# Fitting a nanobody to a mixed surface on isochorismatase

This site on isochorismatase sets greasy helical side chains beside acidic groups and a short loop. A binder has to cover the hydrocarbon without stripping water from polar atoms and leaving them unpaired.

Target: MSQGKLIYDIADFYAEIAAILRITTEELAEFESPQEAGVDSVRLLTLSEKWRKRGIDVSFMELAERPGFTAWWELLSARMPVTECEHP

Starting nanobody: QVQLVESGGGLVQAGGSLRLSCAASGYVSDNDDYGWFRQAPGKEREGVAAMLTAIGKLLYADSVKGRFTISRDKGKNTVYLQMDSLKPEDTATYYCAAIINFGGPGGEMQWGQGTQVTVSS

All structures and outcomes here are computed, and none has been measured. Numbering is sequential along each chain, with no antibody scheme applied.

Initially, the nanobody's A50, L52, K57 and L59 in CDR2 and I99 in CDR3 cover the target's L45, F60 and M61. Framework residues F37, R45 and W111 meet target E65, while D33 in CDR1 hydrogen-bonds to target S41. Each mutant is compared with the parent sequence, the best design so far.

## 1. G103I

G103I, in CDR3, is disfavored by the calculation. The glycine only grazes target Q35, and with isoleucine no reliable complex emerges. A branched side chain may restrict a loop that needs glycine's flexibility.

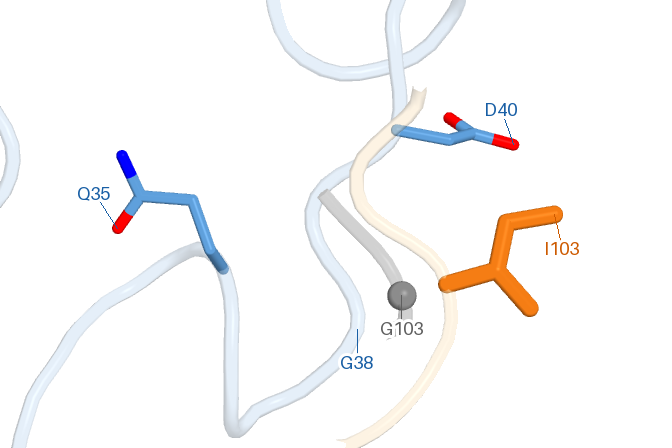
G103I near target Q35, G38 and D40, with the old side chain gray, the new one orange and target residues blue. These views use one predicted model apiece and draw its polar contacts as dashes; a bond that most other predictions lack is treated as absent in the text.

## 2. G35S and G107Q

Pairing G35S in CDR1 with G107Q in CDR3 is predicted to impair binding. The glycines lightly contact target M61 and Q35, respectively, and the mutant cannot be placed with confidence. Either edit could be responsible.

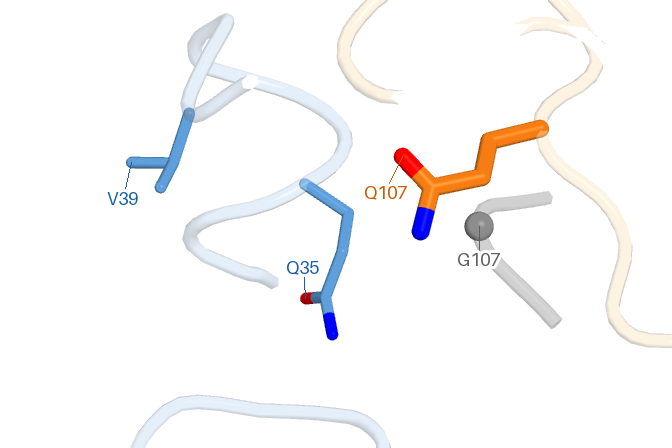
G107Q with target Q35 and V39.

## 3. D33S and F102E

D33S with F102E is strongly favored by the calculation, and both edits enter the parent sequence. In CDR3, F102 has no stable partner, whereas E102 hydrogen-bonds to the backbone and side chain of target S41. S33 gives up the aspartate's bond to that serine, and binder A50 gains contact with target F60. A carboxylate plausibly suits this polar spot better than a phenyl ring, though neither edit is tested alone.

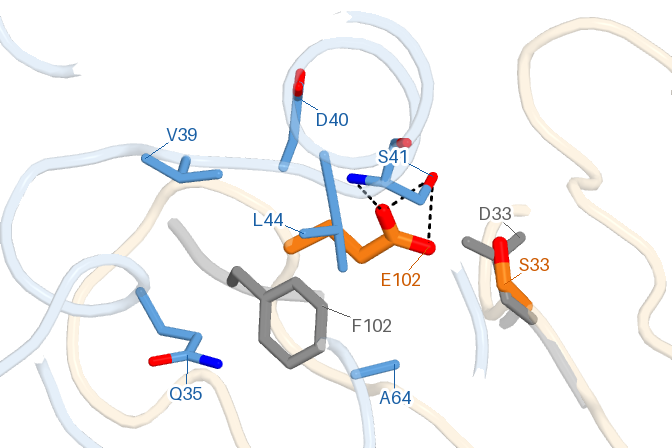
F102E and D33S around target D40, S41 and L44.

## 4. S33R and L52I

S33R plus L52I is predicted to impair binding severely. In the parent sequence, S33 brushes target S41 and L52 rests against S41, L45 and F60; the mutant has no dependable pose. Arginine's bulk or isoleucine's branching near the backbone might crowd this corner.

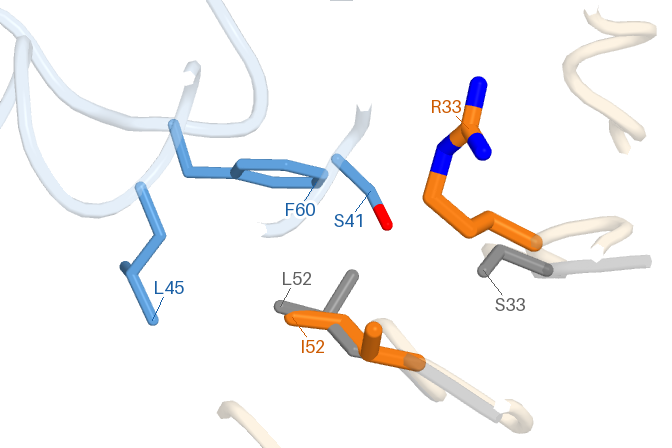
L52I and S33R laid onto the earlier design's pose, beside target S41, L45 and F60.

## 5. S33D and G107M

The calculation favors S33D with G107M, and both are carried forward. D33 restores its hydrogen bond to target S41. Where G107 merely skims target Q35, M107 lies against D40, S41, L44 and A64 and makes a main-chain hydrogen bond with V39. Nearby, binder G106 pairs backbones with target Q35, and P105 meets target E36. The flexible methionine may anchor CDR3, although the restored aspartate could share the credit.

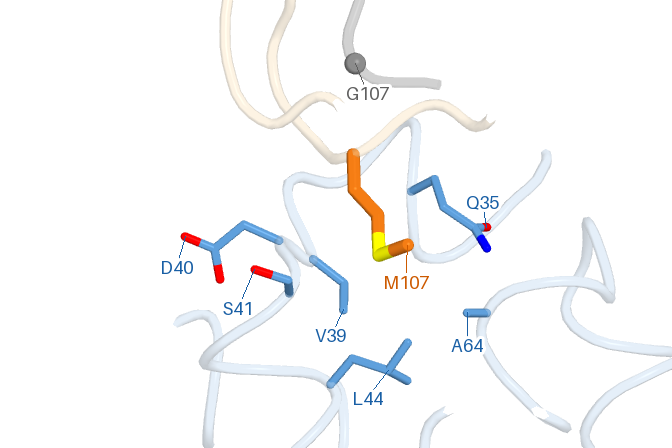
G107M among target Q35, V39, D40, S41, L44 and A64, with the old binder laid onto the new pose.

## 6. Y34F

Y34F leaves predicted binding about the same and is not kept. Neither ring at this CDR1 position holds a contact with the target, so the hydroxyl seems dispensable. A salt bridge appears between binder K57 and target E49, without evident benefit.

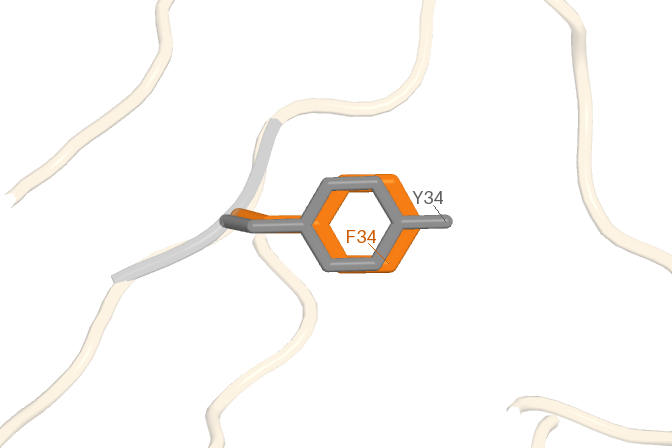
Y34F, with no target residue close enough to draw.

## 7. N101L and G106K

Together, N101L and G106K are strongly disfavored by the calculation. In the parent sequence, N101 now hydrogen-bonds to the backbone and side chain of target S41, and G106 to the backbone of Q35. The mutant yields no trustworthy complex. Leucine cannot reproduce asparagine's side-chain bonds, and lysine may distort the loop.

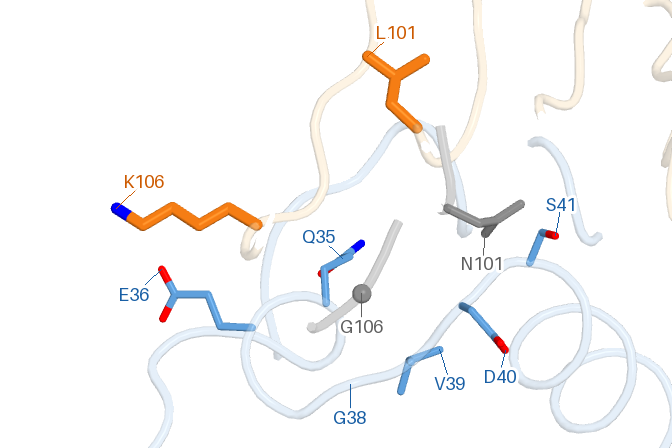
N101L and G106K laid onto the earlier design's pose, near target Q35, E36 and S41.

## 8. L52Y

L52Y is predicted to impair binding sharply. Leucine sits on target L45 and F60, while tyrosine leaves the binder's placement uncertain. Its hydroxyl may be costly to bury against these nonpolar side chains.

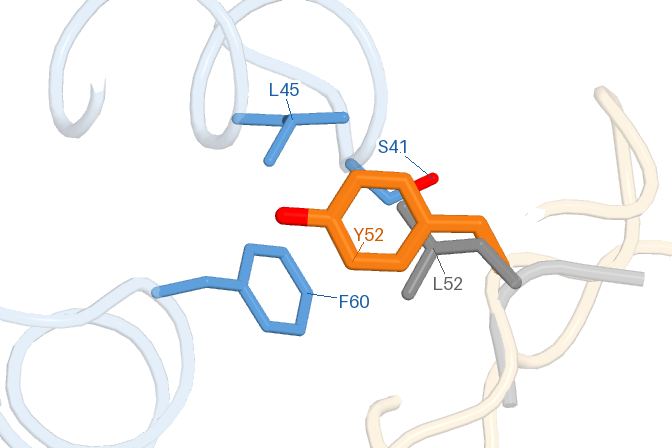
L52Y with target S41, L45 and F60.

## 9. A50L and M109L

The calculation strongly disfavors A50L with M109L. A50 fits against target F60 and M61, and M109 in CDR3 just reaches target A64. No convincing pose remains. Overfilling the space at position 50 is plausible, but M109L may contribute.

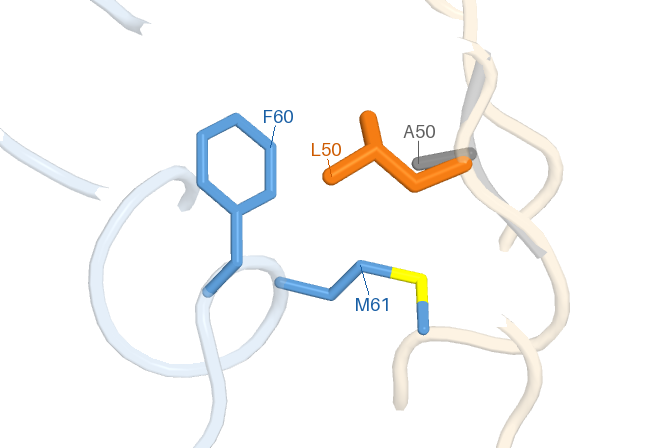
A50L laid onto the earlier design's pose, against target F60 and M61.

## 10. A50N

A50N alone is also predicted to impair binding greatly. The alanine's methyl contacts target F60 and M61, and the amide replacing it gives no reliable complex. Asparagine is probably too large, too polar or both.

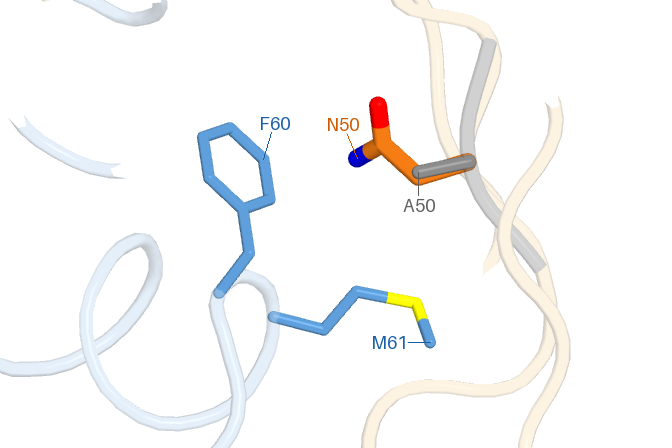
A50N beside target F60 and M61.

## 11. L59N and G106P

L59N combined with G106P is heavily disfavored by the calculation. L59 presses on target L45 and F60, whereas N59 only grazes them and M61. P106 contacts target Q35 and E36, but glycine's backbone bond is gone, as is the one between binder M107 and target V39. Binder D62 also approaches the like-charged target D57. New contacts from binder K57 to target E49 and binder P105 to target G38 apparently cannot compensate.

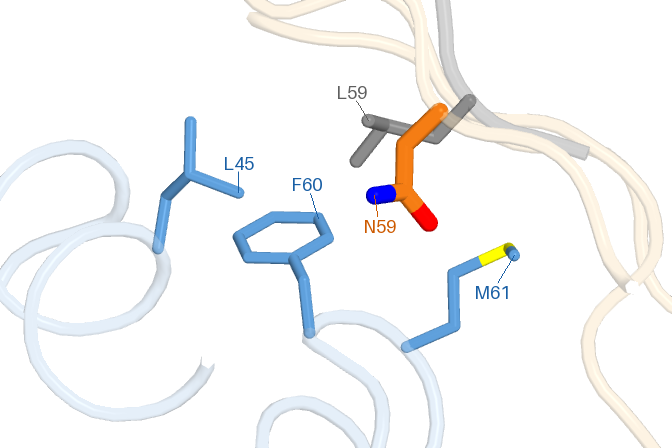
L59N with target L45, F60 and M61.

## 12. L52A and P105G

For L52A with P105G, the prediction is a large impairment of binding. A52 loses target F60 and scarcely reaches L45, while G105 trades packing on target E36 for a glancing contact with G38. Binder G106 switches its backbone bond from target Q35 to G38, and M107 loses its bond to V39 while gaining contact with Q35. Binder I55 now meets target L45. Both a thinner hydrophobic contact and a shifted CDR3 could be at fault.

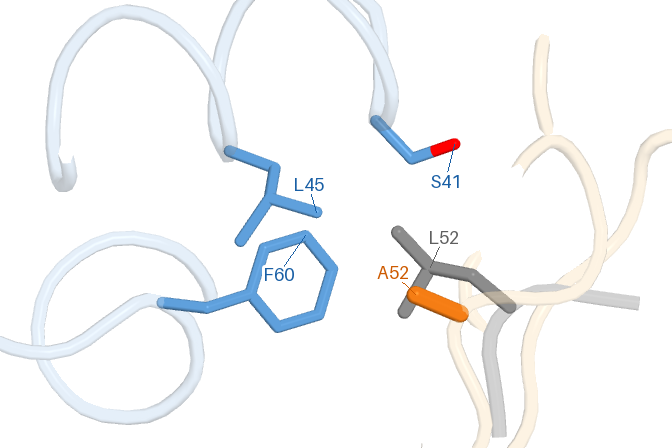
L52A facing target S41, L45 and F60.

## 13. L52R and N101D

L52R and N101D together are strongly disfavored by the calculation. With no credible pose to inspect, chemistry suggests two causes. Arginine brings charge to leucine's place on target L45 and F60, and aspartate removes asparagine's side-chain donor beside target S41 while adding negative charge near D40.

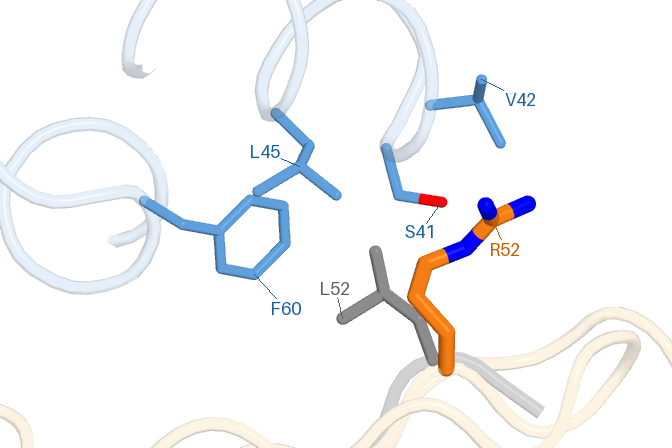
L52R laid onto the earlier design's pose, near target S41, V42, L45 and F60.

## 14. L52K

By itself, L52K is predicted to impair binding severely. Leucine's packing on target L45 and F60 gives way to an unsettled complex, consistent with a penalty for burying charge there.

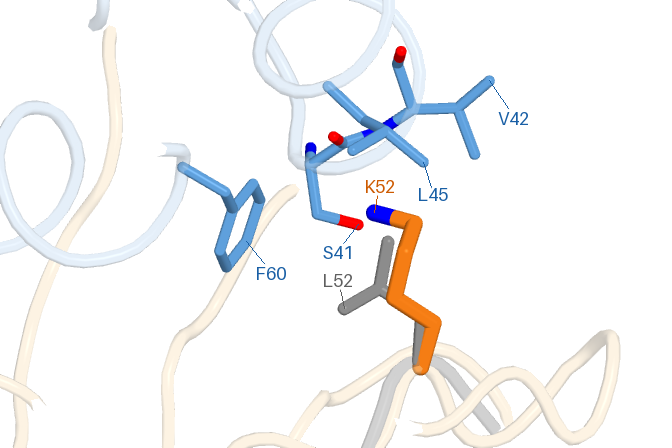
L52K laid onto the earlier design's pose, near target S41, V42, L45 and F60.

## 15. L52F

L52F is predicted to improve binding and joins the parent sequence. Phenylalanine keeps leucine's contacts with target L45 and F60 and extends to S41, while binder K57 forms a salt bridge with target E49. That bridge also appears in mutants that bring no gain, so fuller packing is the likelier cause. Since a ring fits, tyrosine's trouble probably lies in its hydroxyl.

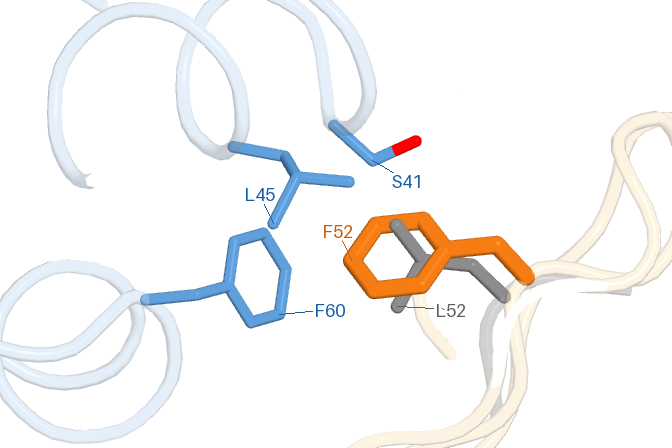
L52F with target S41, L45 and F60.

## 16. A54K and P105G

A54K with P105G makes essentially no difference to predicted binding, so the parent sequence stands. Position 54 in CDR2 has no lasting target contact either way. G105 leaves target E36 and only brushes Q35 and G38. This tolerance suggests that L52A is the more damaging edit in mutant 12, although the parent sequences differ.

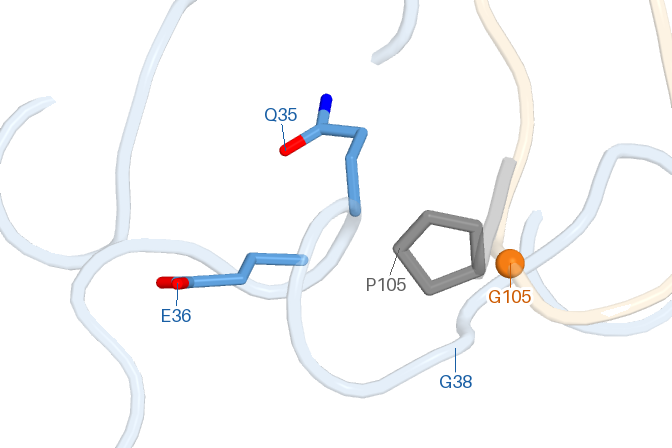
P105G near target Q35, E36 and G38.

## What this target wants

The best design carries F102E, G107M and L52F, with D33 restored, and the calculation strongly favors it over the start.

Final nanobody: QVQLVESGGGLVQAGGSLRLSCAASGYVSDNDDYGWFRQAPGKEREGVAAMFTAIGKLLYADSVKGRFTISRDKGKNTVYLQMDSLKPEDTATYYCAAIINEGGPGMEMQWGQGTQVTVSS

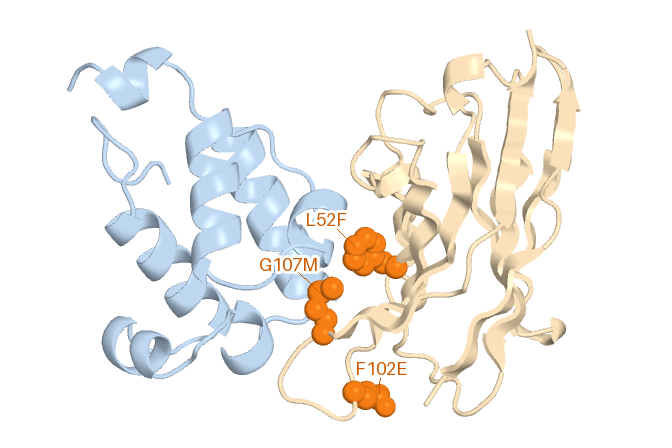
The final complex, with the target pale blue, the binder pale orange and side chains that differ from the start as orange spheres.

The predictions favor fitted hydrophobic cover for target L45, F60 and M61: phenylalanine at binder position 52, a small alanine at 50, and L59 and I99 alongside. In the confidently modelled final interface, binder K57 and R45 pair with target E49 and E65, respectively, while framework F37 and W111 also lie against E65.

Around target S41 they favor hydrogen-bonding side chains, here binder D33 and N101. E102 arrives with a large predicted gain but shows no steady contact in the final complex, so its lasting role is unclear. Along the target's Q35 to V39 stretch, they favor backbone pairing through binder G106 and M107, with the methionine reaching target L44 and A64.

They argue against charge or tyrosine at binder position 52, larger side chains at 50 and isoleucine at 103. Less certainly, because those edits come in pairs, they also discourage shrinking position 52, making 59 polar, or replacing N101 or G106.